# Substitutions in a minibinder against a ribonuclease P protein

The target is the ribonuclease P protein component from the Parcubacteria group.

Target sequence: MLKKTERLNRAAFSTYFASGKRTHGTYLTIITAPAETLLSSVVVGKKVSKKAPTRNSIKRRIYAQLETLAKKVGYTGVVIIIAKPDTAKLSRKDFQKAIEGELGRVIN

Starting binder: SLEERRERLQEFLEREPEKFIERVAEELRGSKRAEEFLRPDAVEEEVRALIDGFLAVLRGDVDESFEEDFDAYIDALGFDPYAFFDAYRARLQ

Computed backbone of the complex, before any changes:
Amino acid sequence: MLKKTERLNRAAFSTYFASGKRTHGTYLTIITAPAETLLSSVVVGKKVSKKAPTRNSIKRRIYAQLETLAKKVGYTGVVIIIAKPDTAKLSRKDFQKAIEGELGRVIN
Amino acid sequence: SLEERRERLQEFLEREPEKFIERVAEELRGSKRAEEFLRPDAVEEEVRALIDGFLAVLRGDVDESFEEDFDAYIDALGFDPYAFFDAYRARLQ
């Protein structure tokens, strides 16, 4: 029998995107599925910002907040985070607070 | 128009998907943007799943929220199926 952790460590985004549990917020859609480790991906599309450096900055900040929260509570699972366009309207301070709030509804 | 492009792409993918999937897989296999989302040892399999999801969107088999999320995913990959399809067809002429 194949070990799930070895296969799921390289789990296909498309499979979990289609079948995962969705939680919708003002700024994020969060898709989760069971897994034995934390497997995450953050999606920031051009509707959020046409500037690649801005999209990459948003992506990195969400990853950092997710990893911090997941480590704090010992969370495991697939976590796909899709940033909605209104994310780009947030100040840096408001961004941190808003994202923390939306992640906290799912990562607990 | 976008609607005409959607209809043409849907018909093409339903009739002749295999070469299109192969060409997309070749393109994404070399993509730095795609590396985060695709399993490197199963790129063609993942592209097939991607095209199946895209067909579900084109057919209207999914809700608006799924379509918006899928559109963001496609953007993040750096893959525009319509632009790719237009370029693919142009090379066949």
């Amino acid at each position: 029998m194949l070990k799930k952790t070895e296969r799921l460590n390289r789990a296909a985004f498309s499979t979990y995107f289609a079948s995962g549990k969705r939680t919708h917020g003002t700024y994020l859609t969060i898709i989760t599925a069971p897994a034995e480790t934390l497997l995450s991906s953050v999606v920031v599309g051009k509707k959020v910002s046409k500037k690649a450096p801005t999209r990459n900055s948003i992506k990195r900040r969400i990853y950092a907040q997710l990893e911090t929260l997941a480590k704090k509570v010992g969370y495991t699972g697939v976590v796909i985070i899709i940033a909605k366009p209104d994310t780009a309207k947030l100040s840096r301070k408001d961004f941190q607070k808003a994202i923390e709030g939306e992640l906290g509804r799912v990562i607990n | 128009s976008l609607e005409e492009r959607r209809e043409r792409l849907q018909e093409f993918l339903e009739r002749e998907p295999e070469k299109f999937i192969e060409r997309v897989a070749e393109e994404l296999r070399g993509s730095k943007r795609a590396e985060e989302f695709l399993r490197p040892d199963a790129v063609e399999e993942e592209v097939r799943a991607l095209i199946d999801g895209f067909l579900a969107v084109l057919r209207g088999d999914v809700d608006e929220s799924f379509e918006e999320d899928f559109d963001a995913y496609i953007d993040a990959l750096g893959f525009d199926p319509y632009a790719f399809f237009d370029a693919y067809r142009a090379r066949l002429q």

Every structure and outcome here is a computed prediction, and none is a measurement.

## Binder helices 1, 3 and 4

With p.Leu13Ala/p.Glu36Ala, the binder is predicted to grip the target worse than the starting design, which remains the incumbent. Binder Leu13, in helix 1, has no consistent target contact, while Glu36, in helix 3, forms a salt bridge with target Lys59. The candidate cannot be placed reliably on the target. Losing the charge pair may matter, as may a disturbance of the binder's fold, but the two substitutions cannot be separated here.

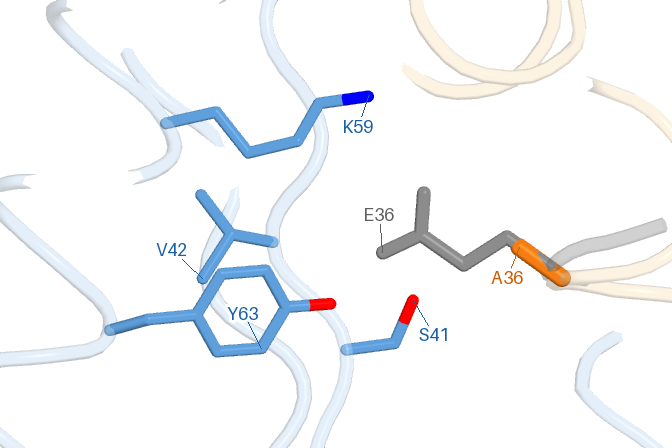
Binder p.Glu36Ala, overlaid on the earlier pose, with the old side chain gray, the new one orange, and target Ser41, Val42, Lys59 and Tyr63 blue. Dashes in these pictures mark polar contacts in a single prediction; the discussion ignores those that don't recur across predictions.

For the p.Val43Ile candidate, predicted binding improves, and it becomes the incumbent. Neither valine nor isoleucine at this helix 4 position keeps a contact with the target. The gains lie elsewhere: the backbone of binder Glu46 hydrogen-bonds to target Ser14, binder Ala49 meets the same serine, and binder Tyr73 reaches target Phe17. The extra carbon may adjust the binder's own packing and so change how its helices sit.

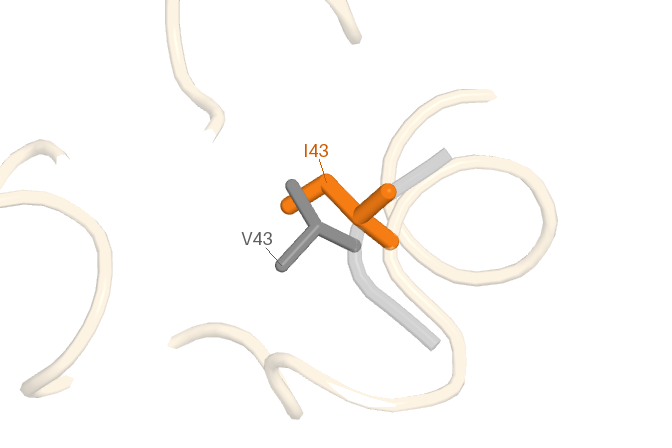
Binder p.Val43Ile, with no target residue near enough to draw.

## Helix 5 and the surface around target Phe13 and Phe17

Compared with the incumbent, p.Tyr73Trp is predicted to bind equivalently and is not kept. Binder Tyr73, in helix 5, lies against target Phe13 and Phe17 and hydrogen-bonds to Ser14. Tryptophan touches all three but lacks the hydrogen bond. Binder Asp75 gains a contact with target Gly45, while binder Ala49 loses its contact with Ser14. The larger ring seems to bring an even trade.

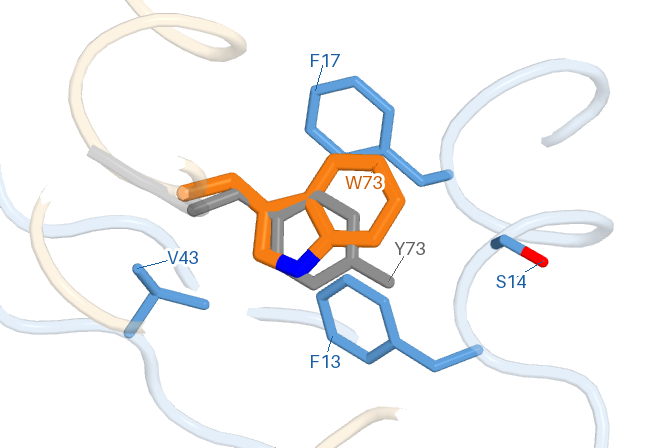
Binder p.Tyr73Trp beside target Phe13, Ser14, Phe17 and Val43.

Modelled affinity after p.Tyr73Leu stands above that of the incumbent, and the substitution is carried forward. Leucine also gives up the hydrogen bond to target Ser14 while keeping both phenylalanine contacts. Binder Leu50, Ser65 and Asp75 now rest against target Ser14, His24 and Gly45, respectively, although binder Phe66 leaves target Phe17. A smaller hydrophobic side chain may cover this aromatic patch well enough while letting the surrounding surfaces settle closer.

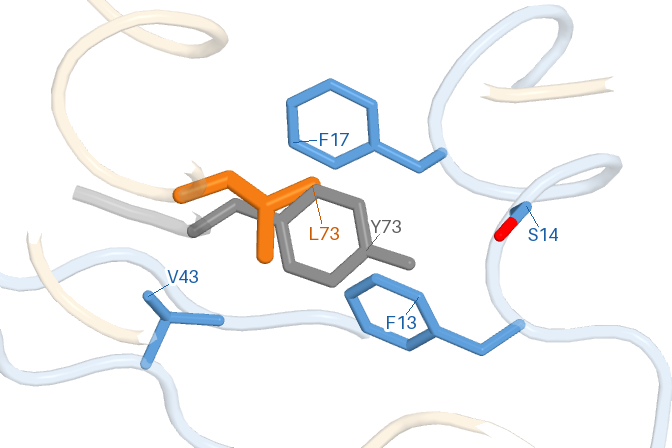
Binder p.Tyr73Leu beside target Phe13, Ser14, Phe17 and Val43.

Next is p.Phe70His; relative to the incumbent, computed binding is about unchanged, and phenylalanine stays. At this helix 5 position, both the old and the new ring lie against target Phe17. Histidine is smaller and more polar, but its flat face apparently serves as well.

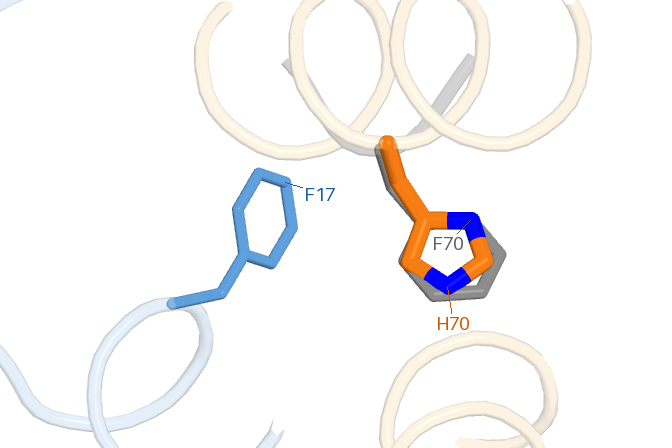
Binder p.Phe70His next to target Phe17.

The model suggests that p.Ala76Asn hinders recognition of the target, so it is dropped. Binder Ala76, in helix 5, only grazes target Val43, Val44 and Gly45. Asparagine presses against Val43 and hydrogen-bonds to the Val44 backbone and to target Lys59, while binder Phe37 and Phe66 gain contacts with target Ser41 and Phe17, respectively. However, binder Asp75 loses its hydrogen bonds to the backbone of target Lys46 and Lys47, and binder Ser65 loses its packing with target His24. The new bonds plausibly come at the expense of a better arrangement next door.

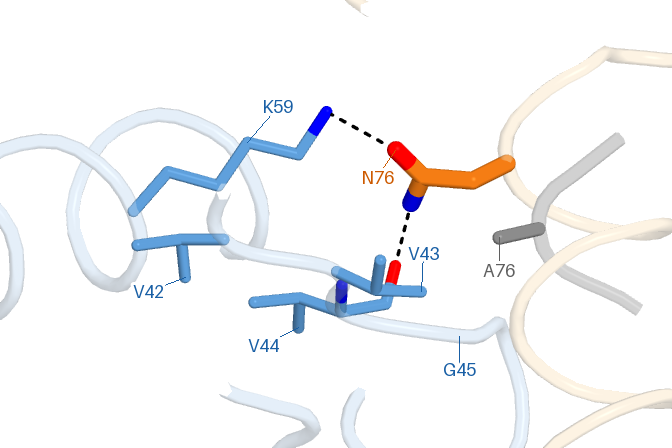
Binder p.Ala76Asn among target Val42, Val43, Val44, Gly45 and Lys59.

## The glutamates facing target Lys59 and Ser14

With p.Glu36Gln, the binder is expected to hold the target about as well as before, and the incumbent stays. The helix 3 salt bridge to target Lys59 becomes a hydrogen bond, and binder Arg39 gains a hydrogen bond to the backbone of target Ala11. A neutral polar partner thus appears sufficient for this lysine.

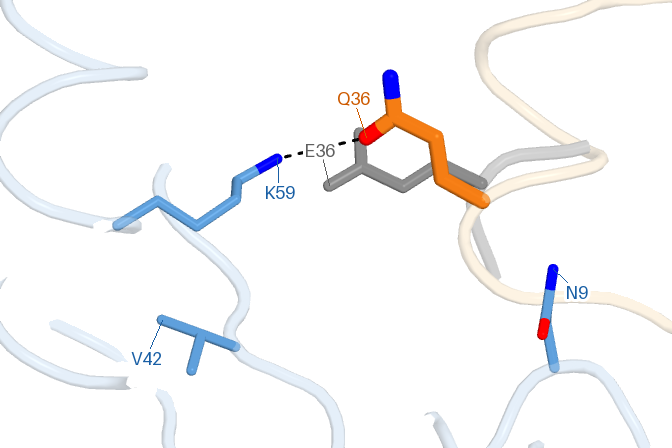
Binder p.Glu36Gln with target Asn9, Val42 and Lys59.

For the p.Glu46Trp candidate, predicted binding deteriorates sharply, and it is discarded. Binder Glu46, in helix 4, sits against target Ala12 and hydrogen-bonds to both the side chain and the backbone of target Ser14; its own backbone bonds to that serine too. With tryptophan, no dependable bound arrangement emerges. A bulky indole cannot accept hydrogen bonds as a carboxylate does, and it may also crowd the site.

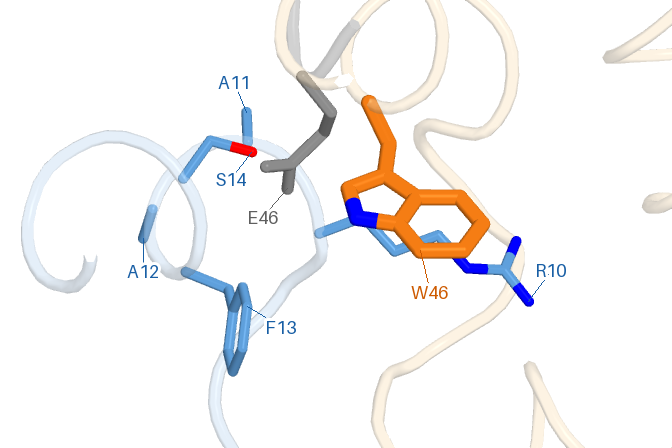
Binder p.Glu46Trp beside the target stretch from Arg10 to Ser14.

Set against the incumbent, p.Glu46Gln is predicted to bind far worse and is not kept. Glutamine has nearly the shape of glutamate, yet the model can no longer position the binder with confidence, so bulk alone is an unlikely explanation for the sensitivity here. Target Ser14 lies near the start of a helix, where exposed backbone NH groups often favor a negative charge. A neutral amide may be a poor replacement in that setting.

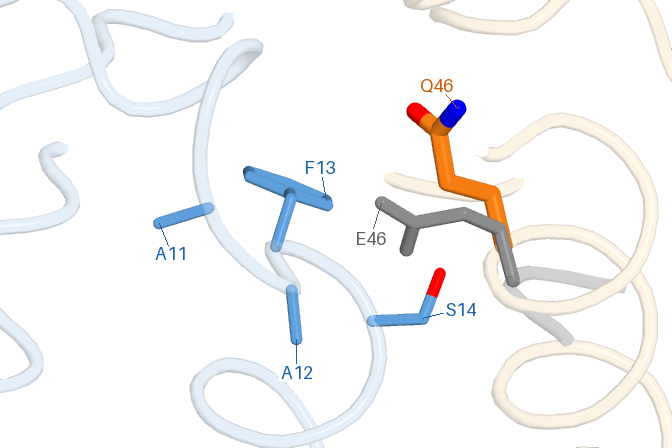
Binder p.Glu46Gln, overlaid on the earlier pose, with target Ala11, Ala12, Phe13 and Ser14.

Computed affinity after p.Glu46Leu falls far below that of the incumbent, which is retained. Leucine could in principle cover target Ala12, but its side chain offers no hydrogen bond to target Ser14. The complex is too uncertain for new contacts to be read.

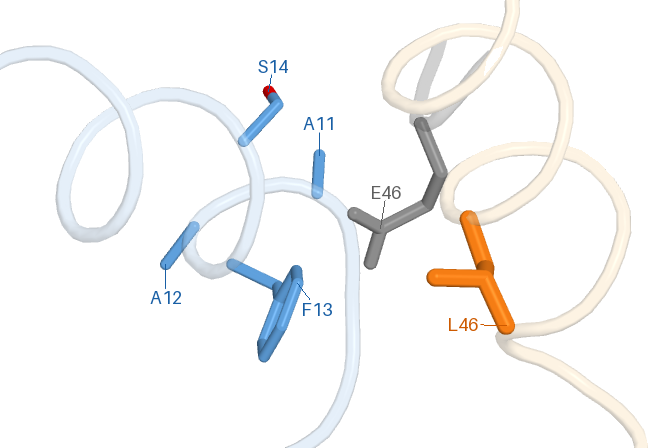
Binder p.Glu46Leu near target Ala11, Ala12, Phe13 and Ser14.

Next is p.Glu46Ile; predicted binding deteriorates greatly, and glutamate stays. This branched hydrocarbon likewise has no polar atoms for target Ser14, and the binder's placement is again unresolved. Taken together, the tryptophan, glutamine, leucine and isoleucine results suggest that the carboxylate helps anchor the interface.

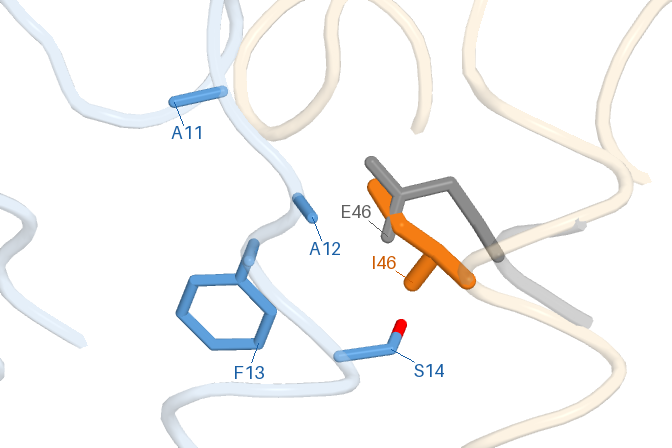
Binder p.Glu46Ile, superimposed on the earlier pose, with target Ala11, Ala12, Phe13 and Ser14.

## Helices 4 and 5, from target Ser14 to His24

The model suggests that p.Gly53Ile/p.Ser65Arg enhances recognition of the target, and both substitutions join p.Val43Ile and p.Tyr73Leu in the incumbent. Binder Gly53, in helix 4, has no lasting target contact, whereas isoleucine reaches target Phe17 and Ala18. In helix 5, Arg65 still lies against target His24 but lacks the hydrogen bond that serine makes. Binder Phe66 also regains target Phe17. Burying more nonpolar surface around that ring is a plausible reason, although neither substitution is tested alone and the credit belongs to the pair.

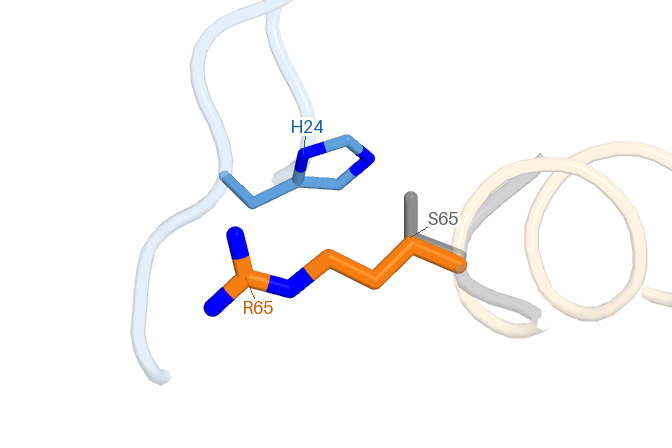
Binder p.Ser65Arg next to target His24.

With p.Ala49Glu, the predicted grip on the target is about the same, so alanine stays. In the incumbent, this helix 4 alanine only brushes target Ser14. Glutamate makes fuller contact with the serine but adds no hydrogen bond or salt bridge, which may be why the longer side chain brings no clear benefit.

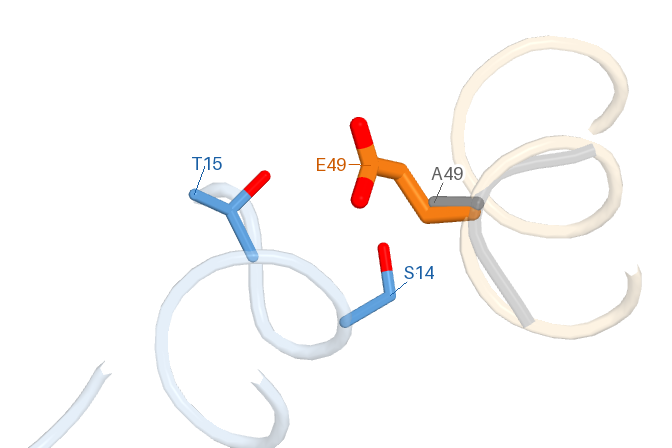
Binder p.Ala49Glu beside target Ser14 and Thr15.

For the p.Leu50Ala/p.Arg65Leu candidate, modelled binding deteriorates severely, and both substitutions are discarded. In the incumbent, Leu50 of helix 4 rests against target Ser14, and Arg65 of helix 5 against target His24. The candidate has no trustworthy placement to compare with these contacts. Trimming the leucine may leave a gap beside the Glu46 hydrogen bonds, but the change at binder position 65 could also contribute.

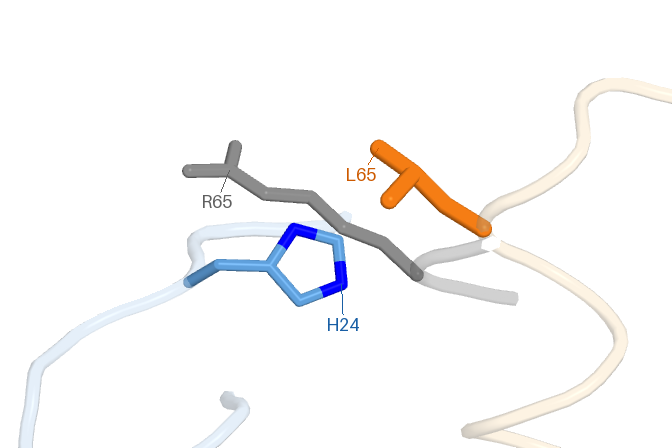
Binder p.Arg65Leu, overlaid on the earlier pose, with target His24.

Weighed against the incumbent, p.Leu50Lys is predicted to bind far worse and is dropped. Where leucine gives a defined contact with target Ser14, lysine leaves the whole binding mode in doubt. A charged amine is costly to bury, so this result suggests that the position needs a nonpolar side chain, whether for the interface or for the binder's own core.

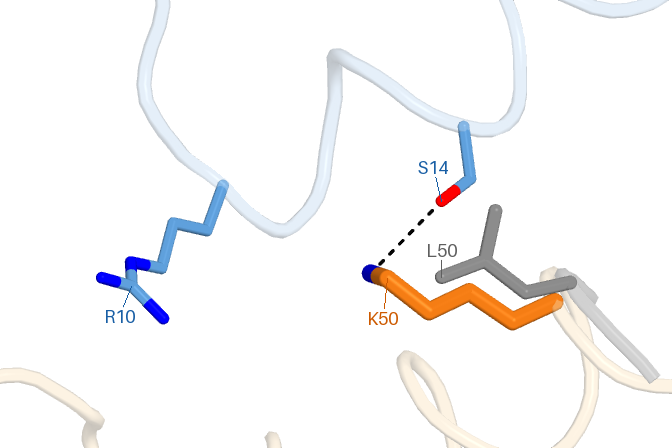
Binder p.Leu50Lys near target Arg10 and Ser14.

## The loop after helix 3 and the helical contacts around it

Predicted affinity after p.Leu38Gln/p.Glu46Asp stands far below that of the incumbent, and neither substitution is kept. Binder Leu38, in the loop, makes only glancing contact with target Asn9 and Phe13, and glutamine settles against Asn9. Binder Asp46 keeps the hydrogen bonds to target Ser14 but leans on target Arg10 instead of Ala12. Binder Phe37 also gains Arg10, and binder Ile53 gains Ser14.

Helix 3, meanwhile, gives up its earlier contacts: the Glu35 backbone hydrogen bond to target Asn9, the Glu36 salt bridge to target Lys59, and the packing of Phe37 with target Phe13. This candidate alone cannot show which substitution is responsible.

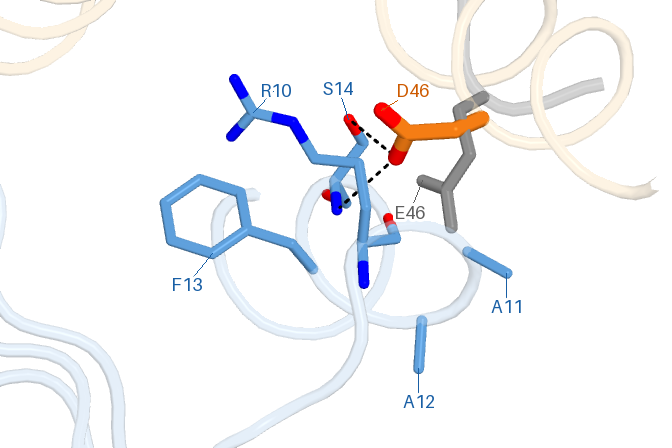
Binder p.Glu46Asp beside the target stretch from Arg10 to Ser14.

Next is p.Leu38Gln alone; computed binding again deteriorates greatly, and leucine stays. Glutamine now keeps no regular contact with the target. Binder Ile53 again gains target Ser14, and the same helix 3 contacts with target Asn9, Lys59 and Phe13 disappear. The loop substitution is therefore enough to produce a large predicted loss, and the separate effect of aspartate at binder position 46 remains unknown. Although Leu38 hardly meets the target, it probably holds the neighbouring binder residues in position.

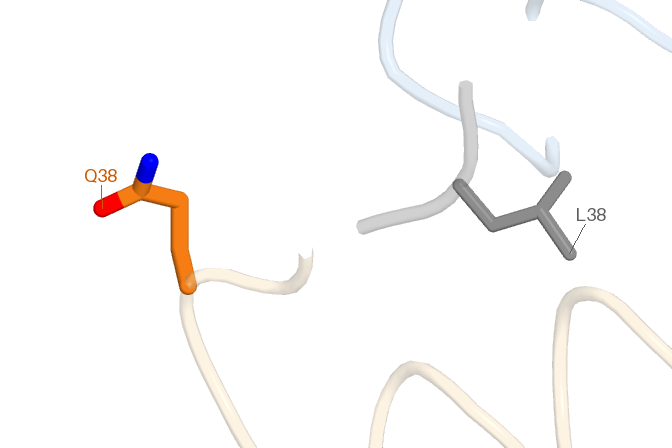
Binder p.Leu38Gln, with the old binder overlaid on the new pose and no target residue near enough to draw.

The model suggests that p.Glu35Gln/p.Phe66Ile hinders recognition of the target, so the incumbent stands. In helix 3, the backbone hydrogen bond from Glu35 to target Asn9 gives way to a faint touch. In helix 5, Phe66 spans target Phe17, Ala18 and Arg22, whereas isoleucine reaches only Arg22. Binder Arg39 also loses target Ala11, while binder Glu46 gains packing with target Ser14. Either the lost hydrogen bond or the reduced nonpolar coverage could account for the result.

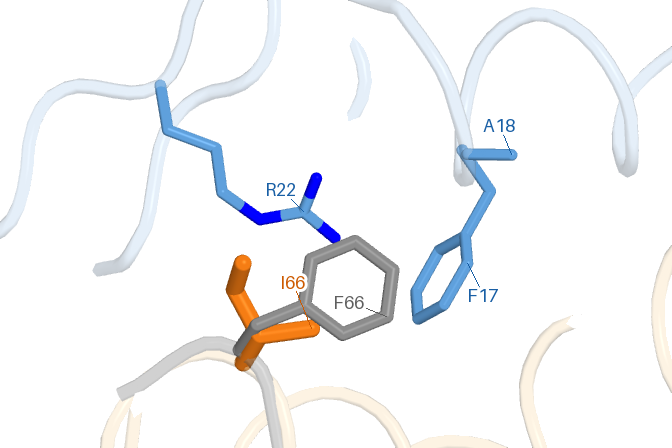
Binder p.Phe66Ile with target Phe17, Ala18 and Arg22.

With p.Leu50Val, the binder is predicted to grip the target about as well as the incumbent, and leucine is retained. The shorter valine in helix 4 only skims target Ser14, so full contact with that serine appears dispensable. Alongside the lysine result and the less clear-cut alanine one, this suggests that some hydrophobic bulk matters more here than exact reach.

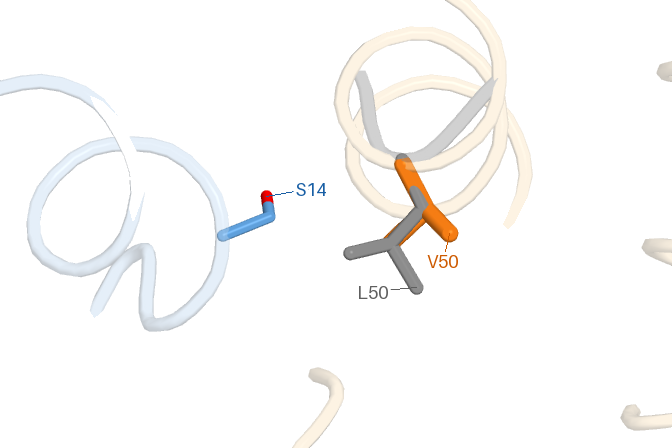
Binder p.Leu50Val next to target Ser14.

## The whole interface

The best design carries p.Val43Ile/p.Gly53Ile/p.Ser65Arg/p.Tyr73Leu. It is predicted to bind far better than the starting design, and its interface is modelled with confidence.

Final binder: SLEERRERLQEFLEREPEKFIERVAEELRGSKRAEEFLRPDAIEEEVRALIDIFLAVLRGDVDERFEEDFDALIDALGFDPYAFFDAYRARLQ

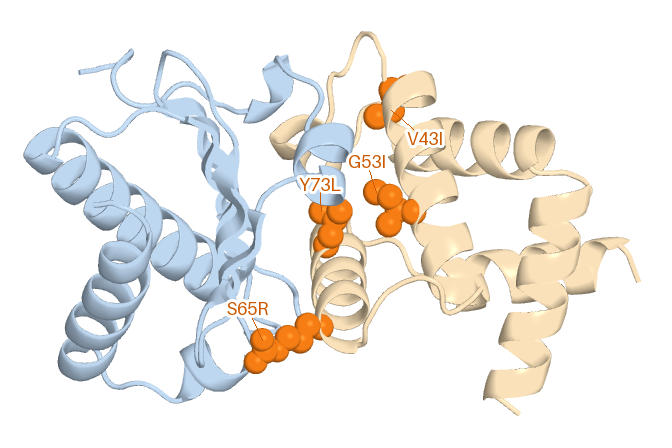
The whole final complex, with the target pale blue, the binder pale orange and the side chains that differ from the start as orange spheres.

The predictions favor a binder that covers target Phe13, Phe17 and Ala18 with nonpolar side chains, supplied here by Phe37, Ile53, Phe66, Phe70 and Leu73. Fit seems to count for more than size, since leucine outperforms tyrosine and tryptophan at binder position 73. Position 70 accepts histidine as well as phenylalanine. Binder Ile53 is favored together with Arg65, which lies against target His24.

Among the polar contacts, the clearest predicted preference is for glutamate at binder position 46, hydrogen-bonded to target Ser14. Binder position 36 can meet target Lys59 with either glutamate or glutamine. Binder Asp69 pairs with target Arg22 and hydrogen-bonds to His24 and Thr29, and binder Asp75 holds the backbone of target Lys46 and Lys47, although neither aspartate is tested by substitution. In support of these contacts, the predictions favor hydrophobic binder residues: leucine at 38, isoleucine at 43, and leucine or valine at 50.

The predictions argue against removing the carboxylate at binder position 46, putting lysine at 50 or glutamine at 38, and enlarging Ala76 to asparagine, which gains hydrogen bonds while its neighbour loses them.